Nanobody mutants against a DUF3224 domain-containing protein

Target, a DUF3224 domain-containing protein from Cutaneotrichosporon: MPSYKVSFTTDSWVEDKETLGDLTLAHVRTERTISGGVEGKALAMYIMTYYGPPSDDGKSPSGNASFDGEMVIHGSIDGKKGTFALRATGLYTGSVETTWTVVEGSGTGELAGIKGKGAYSLPKGHSSTTEAVLDVEF

Starting nanobody, numbered sequentially: QVQLQESGGGLVQAGGSLRLSCAASGSTVSRFSVGWYRQAPGKQREFVAISSDRRTKYAGSVKGRFTISRDNAKNTVYLQMNSLEPEDTAVYYCNVAQSFAEYWGQGTQVTVSA

Predicted starting complex, target first:
Amino acid sequence: MPSYKVSFTTDSWVEDKETLGDLTLAHVRTERTISGGVEGKALAMYIMTYYGPPSDDGKSPSGNASFDGEMVIHGSIDGKKGTFALRATGLYTGSVETTWTVVEGSGTGELAGIKGKGAYSLPKGHSSTTEAVLDVEF
Amino acid sequence: QVQLQESGGGLVQAGGSLRLSCAASGSTVSRFSVGWYRQAPGKQREFVAISSDRRTKYAGSVKGRFTISRDNAKNTVYLQMNSLEPEDTAVYYCNVAQSFAEYWGQGTQVTVSA
């Protein structure tokens, strides 16, 4: 299965939060620009749970987060154009660990039949640009 | 890196008004959820207001009295607090959510005297 190195930037991040007892649940809408082995735009939506002890230094994110969601990519791979979806699962604990799985059957246009997986890790103190890998075929 | 600095807190009589400011750097407040939280002594930090390009939401206890707003040219978030009550006494924190991280300011003290 071919492996594609990509990078992305977070162009927007909008949360809506609800607290039940000591935990906060949020849903998130985020827009991204993807470049490298995949070129395009992405829209993702997550459900997140914030948990763990808060940070009090004002410069580090408070607590941890567990998240699941979907990311849709509209763009191109090897000059082939279309749209596809990734299921995302991850954890924030000062760093980010995310796994992606292509939603089989979601590919359109020249990306019809796309399948595979991906991942990224973003260390603590990360920049606005995230590097990731997509292992996909179509 | 995202940095937030609150200002505008102080001592005010009940029924009075204050306007809090939150100057941001390393983030563009127009593209991200921004909010205000507060923490009274001995209590947990509680939600006050949140604003994004999709909607604005307030805690029930401040609705109708407080207004969150943004000045995108100054990259600054405001909290206009009217009809202040002693129960509004707290440290007020500005918050920006960006990616999977939340960023917080140092806080500004608001004290409402009877």
């Amino acid at each position: 299965m071919p492996s594609y190195k990509v990078s992305f930037t977070t162009d927007s991040w909008v949360e809506d939060k609800e607290t039940l007892g000591d935990l906060t649940l949020a849903h998130v809408r985020t827009e991204r620009t993807i470049s490298g082995g995949v070129e395009g735009k992405a829209l993702a939506m997550y459900i997140m749970t914030y948990y763990g002890p808060p940070s009090d230094d004002g410069k580090s994110p408070s607590g941890n987060a567990s998240f699941d969601g979907e990311m849709v990519i509209h763009g191109s791979i090897d000059g082939k154009k279309g749209t596809f979806a990734l299921r995302a699962t991850g954890l924030y604990t000062g760093s980010v660990e995310t796994t992606w799985t292509v939603v089989e059957g979601s590919g359109t246009g020249e990306l019809a039949g796309i399948k595979g997986k991906g991942a990224y890790s973003l260390p603590k103190g990360h920049s606005s640009t995230t590097e990731a890998v997509l292992d996909v075929e179509f | 890196q995202v940095q937030l600095q609150e200002s505008g807190g102080g001592l005010v009589q009940a029924g009075g008004s204050l306007r809090l400011s939150c100057a941001a750097s390393g983030s563009t407040v127009s593209r991200f959820s921004v909010g205000w939280y507060r923490q009274a002594p001995g209590k947990q930090r509680e939600f006050v207001a949140i604003s994004s390009d999709r909607r604005t939401k307030y805690a029930g206890s401040v609705k109708g009295r407080f207004t969150i707003s943004r000045d995108n040219a100054k990259n600054t978030v405001y909290l206009q607090m009217n009809s202040l009550e002693p129960e509004d006494t707290a440290v007020y924190y500005c918050n920006v959510a960006q990616s999977f991280a939340e960023y917080w300011g140092q806080g500004t003290q608001v004290t409402v005297s009877a």

All structures and outcomes here come from computation, and none is measured experimentally.

The first mutant is A101N+E102N, in the binder's CDR3. A101 grazes target Y92, while E102 forms a salt bridge with target K17 but lies near the acidic E15. The mutant is a better predicted binder and becomes the current lead. The asparagines only brush target Y92, H126 and S60, so relief of charge repulsion may outweigh the lost salt bridge.

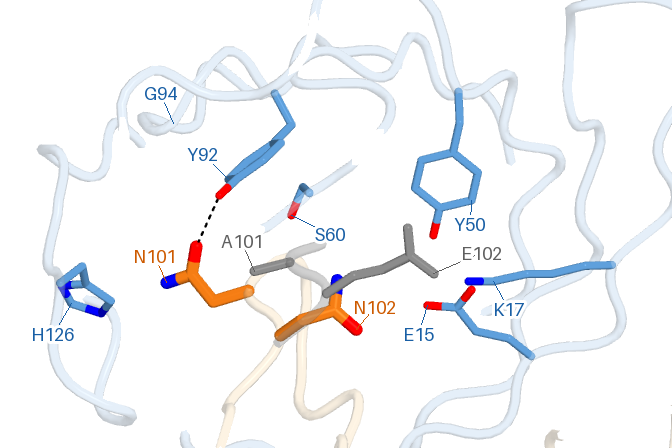
A101N+E102N near target E15, K17 and Y92, with old side chains gray, new ones orange and target residues blue. Here and below, any dashes link polar atoms that lie close in one sampled model; some don't hold up in repeat predictions, and the text doesn't count them.

A97P+S99G also alters CDR3. A97 lightly touches target W13 and E15, and S99 rests against target T10 and W13, with a backbone hydrogen bond to the latter. The pair comes out ahead in the prediction and is kept. G99 makes little contact, but P97 packs against target W13 and E15, and binder N101 bonds to the backbone of target S127. Rigid proline and flexible glycine may together seat the loop better.

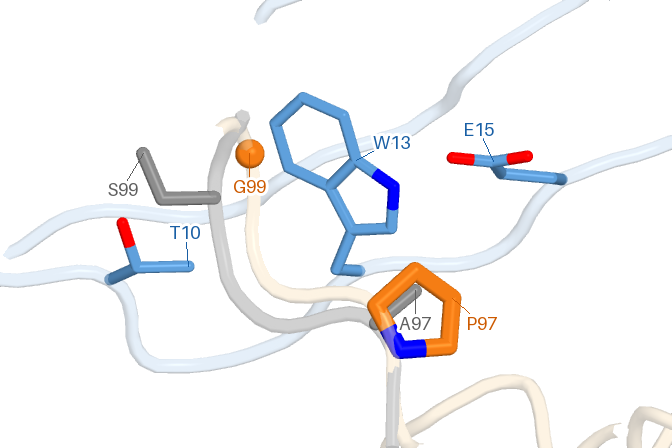
A97P+S99G with target T10, W13 and E15.

P97A+N101A replaces the proline lying on target W13 and E15 and the asparagine bonded to target S127. It is computed to be unfavorable. A97 barely reaches the target and A101 has no lasting contact, suggesting that the packing, the hydrogen bond or both matter.

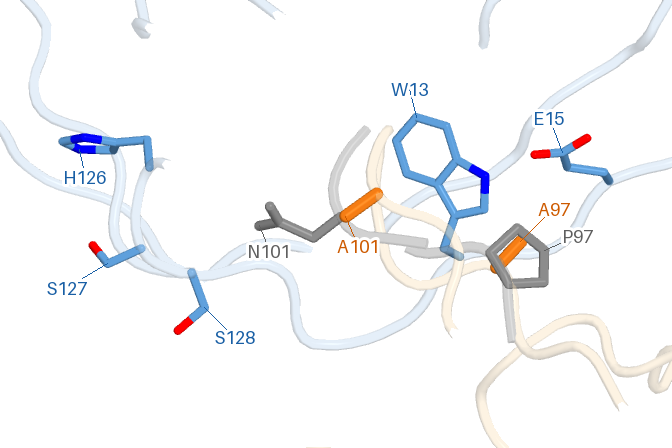
P97A+N101A beside target W13, E15 and S127.

R31G+F32Y is in CDR1. R31 bonds to the backbone of target D11 and W13, touches S12 and pairs with target E31, while F32 lies along target D11 to W13. Predicted binding is about the same, and the current lead stays. G31 keeps only the backbone bond to W13, and Y32 adds bonds to the target backbone at T10 and D11. Gains and losses may cancel, or the arginine may contribute little.

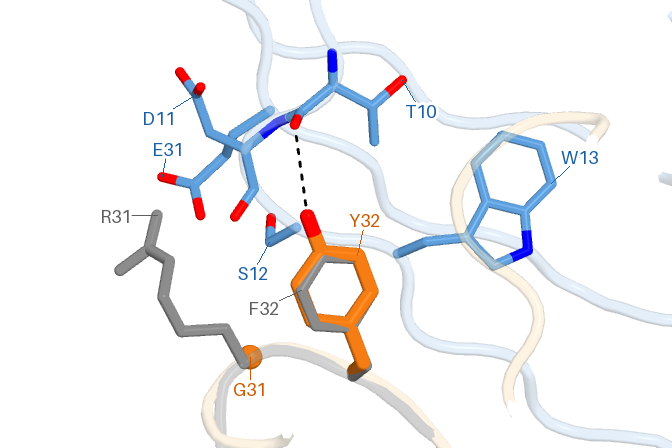
R31G+F32Y with target T10 to W13 and E31.

In S52H+F100P, S52 of CDR2 starts out grazing target V14, and F100 sits against target M48, F67, Y92 and V96. This mutant is a poorer predicted binder. H52 packs along target V14 to D16, but P100 loses M48 and F67. Reduced coverage of that hydrophobic patch is a plausible cause, though the histidine may share the cost.

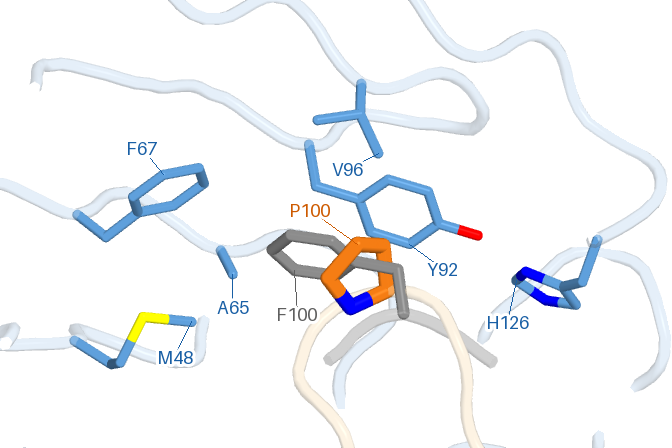
F100P among target M48, F67, Y92 and V96.

P97Y+N101S revisits the binder residues touching target W13, E15 and S127. It comes out about level in the prediction and is not kept. Y97 preserves the packing and adds a hydrogen bond to target K17, perhaps offsetting the bond to S127 that serine fails to make.

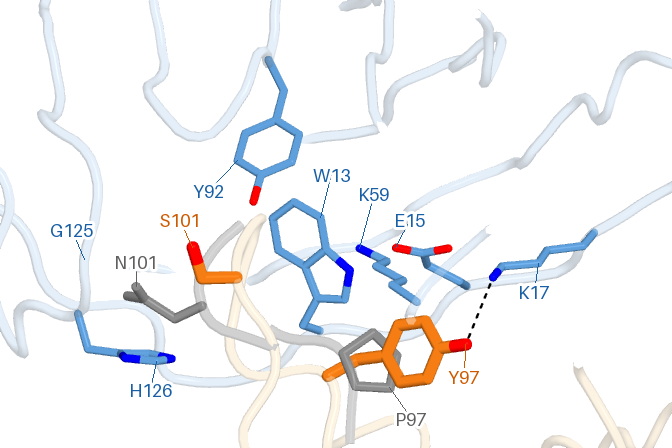
P97Y+N101S near target W13, E15, K17 and H126.

S33N+N102F follows. S33 in CDR1 pairs backbone to backbone with target W13 and bonds to the backbone of E15, while N102 skims target S60. The mutant comes out behind in the prediction. N33 retains those bonds and F102 meets target Y92, but binder framework residues Y37, Q44 and R45 lose contacts with target K17, P54 and K59. The added bulk may shift how the nanobody sits.

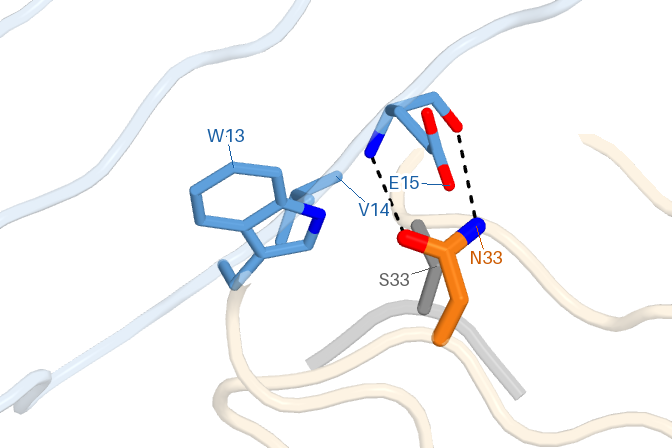
S33N alongside target W13, V14 and E15.

R31G+D53G removes the arginine side chain that reaches target D11, S12 and E31, and a CDR2 aspartate that scarcely touches target V14. It is computed to be favorable and becomes the current lead. G31 keeps its backbone bond to target W13, binder S52 now bonds to the backbone of target E15, and binder R54 no longer lies near the like-charged target R29. The glycines may let the loops settle better, though neither is tested alone.

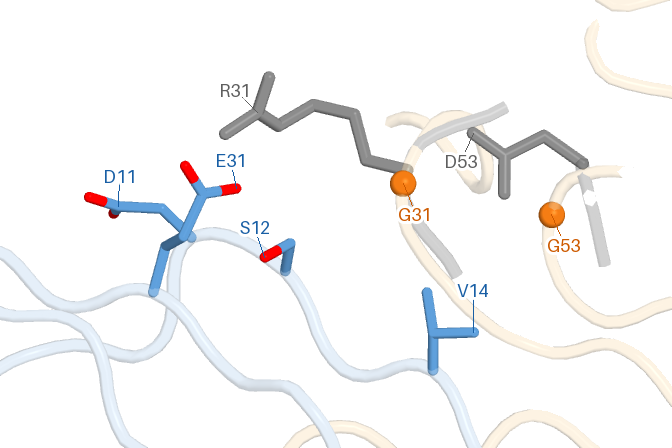
R31G+D53G with target D11, S12, V14 and E31.

S33H+N101K replaces the serine bonded to target W13 and E15 and the asparagine now bonded to target H126 and S127. The result is a far poorer predicted binder. No reliable binding pose emerges, so contacts cannot explain it.

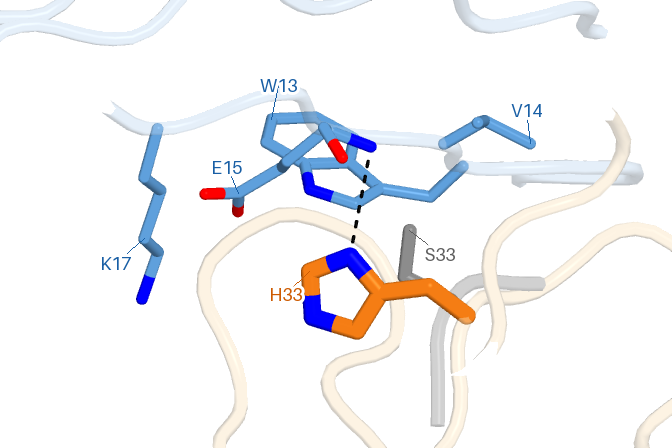
S33H with target W13, V14, E15 and K17.

In S52V+F100W, the old serine bonds to the backbone of target E15, and the phenylalanine now rests on target W13, F67, Y92 and V96. The prediction puts this mutant behind. V52 touches target D16 but loses the hydrogen bond, while W100 gains target Y46, M48 and Y120 and gives up Y92. The larger ring's extra contacts apparently do not cover the losses.

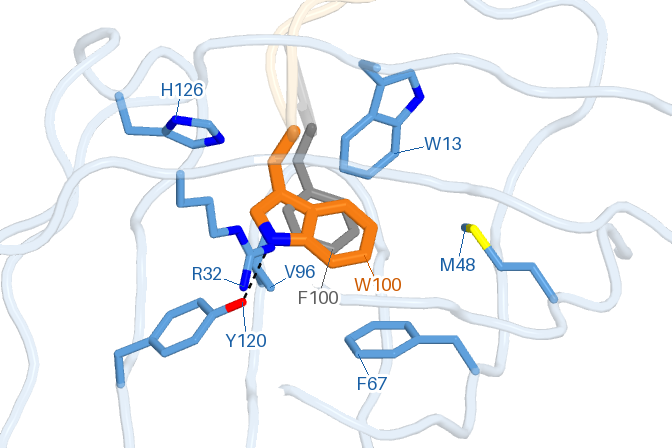
F100W among target W13, M48, F67, V96 and Y120.

S33M+N102S changes the serine paired with target W13 and E15 and the asparagine brushing target S60. It is computed to be strongly unfavorable. M33 keeps the hydrogen bonds and lies against target V14 and E15, yet binder Y37 and Q44 lose their contacts. A long side chain here may displace the framework.

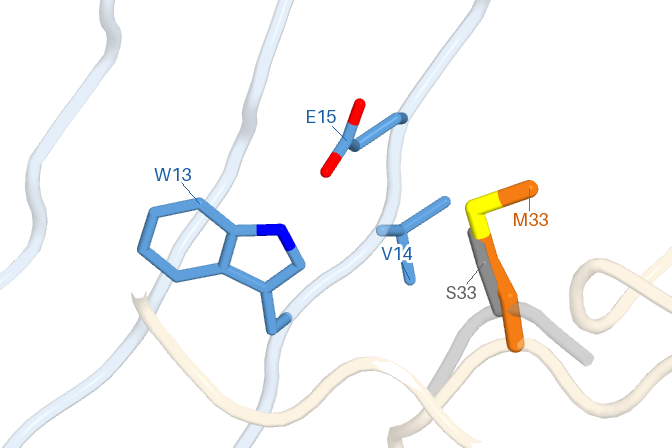
S33M next to target W13, V14 and E15.

F100L+N101H alters the ring on the target's hydrophobic patch and the asparagine bonded to target H126 and S127. This pair gives a poorer predicted binder. H101 both bonds to and packs against those loop residues, while L100 loses target W13. Leucine may fit the aromatic surroundings less well, although its effect is not isolated.

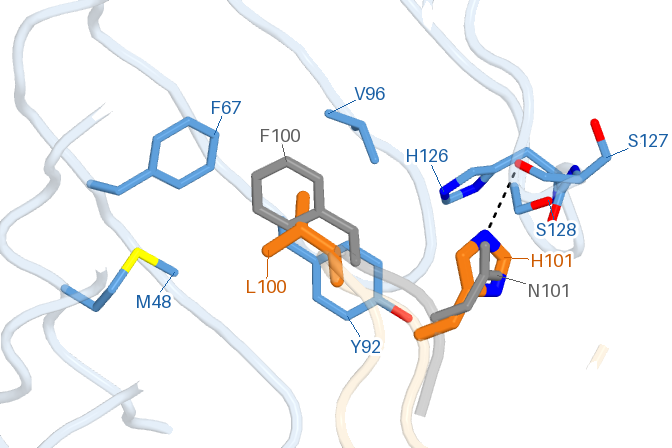
F100L+N101H with target F67, Y92, V96, H126 and S127.

S33R+S52G replaces the serines that bond to the backbone of target E15, with S33 also pairing with W13. It comes out far behind in the prediction. The modelled pose is too uncertain to interpret, though arginine may be too large to fit beside the target strand.

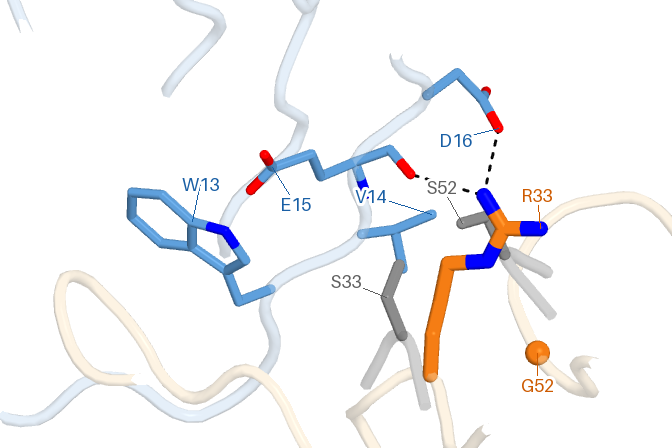
S33R+S52G with target W13 to D16.

S33D+Y103F changes the same serine at target W13 and E15, plus a CDR3 tyrosine with no stable target contact. The computed effect is strongly unfavorable. D33 loses the backbone pairing with W13, and binder Y37, K57 and P97 lose contacts with target K17, E18 and W13, respectively. A carboxylate probably suits this acidic strand poorly.

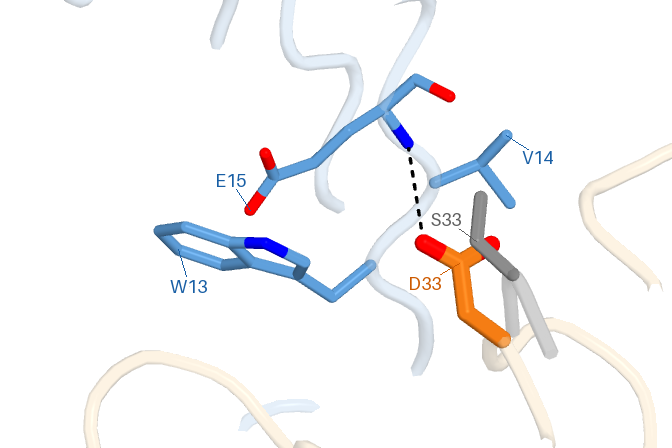
S33D beside target W13, V14 and E15.

In G31L+N101T, the glycine starts with a backbone bond to target W13 and the asparagine with bonds to target H126 and S127. The mutant is a much poorer predicted binder. L31 makes no persistent contact, T101 only grazes the target loop, and binder Y37 loses its bond to target K17. Loosening CDR1 and CDR3 together is a likely explanation.

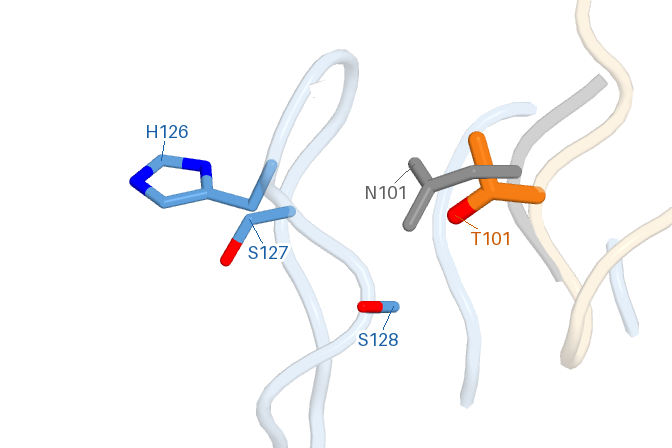
N101T near target H126, S127 and S128.

The best design is the current lead, R31G+D53G+A97P+S99G+A101N+E102N. It is a far better predicted binder than the start, with a confidently modelled interface.

Final sequence: QVQLQESGGGLVQAGGSLRLSCAASGSTVSGFSVGWYRQAPGKQREFVAISSGRRTKYAGSVKGRFTISRDNAKNTVYLQMNSLEPEDTAVYYCNVPQGFNNYWGQGTQVTVSA

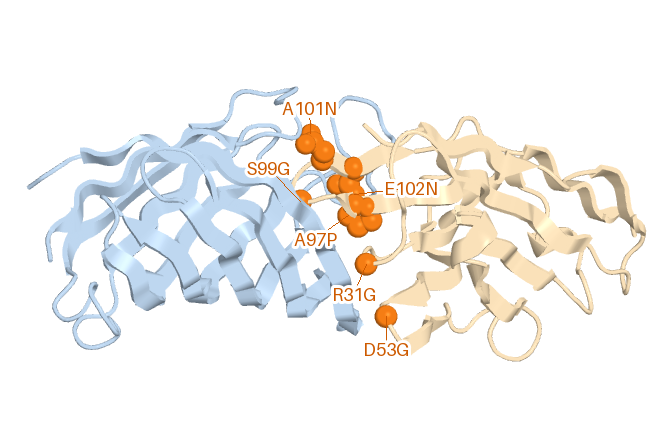
The final complex, with the target pale blue, the binder pale orange and side chains that differ from the start as orange spheres.

The predictions favor a binder that follows the target strand around W13 to E15, with backbone pairing from binder G31 and S33, packing from F32 and a hydrogen bond from S52. Position 33 appears to need a small side chain, since every mutant with a larger one falls behind, although each also carries a second change. Binder R55 and K57 complement the acidic target D16 and E18, and framework Y37, Q44, R45 and W104 hold target K17 and the loop from P54 to P61.

In CDR3, the predictions favor a ring at 97 against target W13, proline or possibly tyrosine, alongside glycine at 99. They also favor phenylalanine at 100 on the hydrophobic patch, asparagine at 101 bonding to target H126 and S127, and a neutral asparagine at 102. They argue against bulk or charge at 33, replacing F100 with proline, leucine or tryptophan, like charges facing across the interface, and local contacts gained at the expense of backbone pairing or framework contact.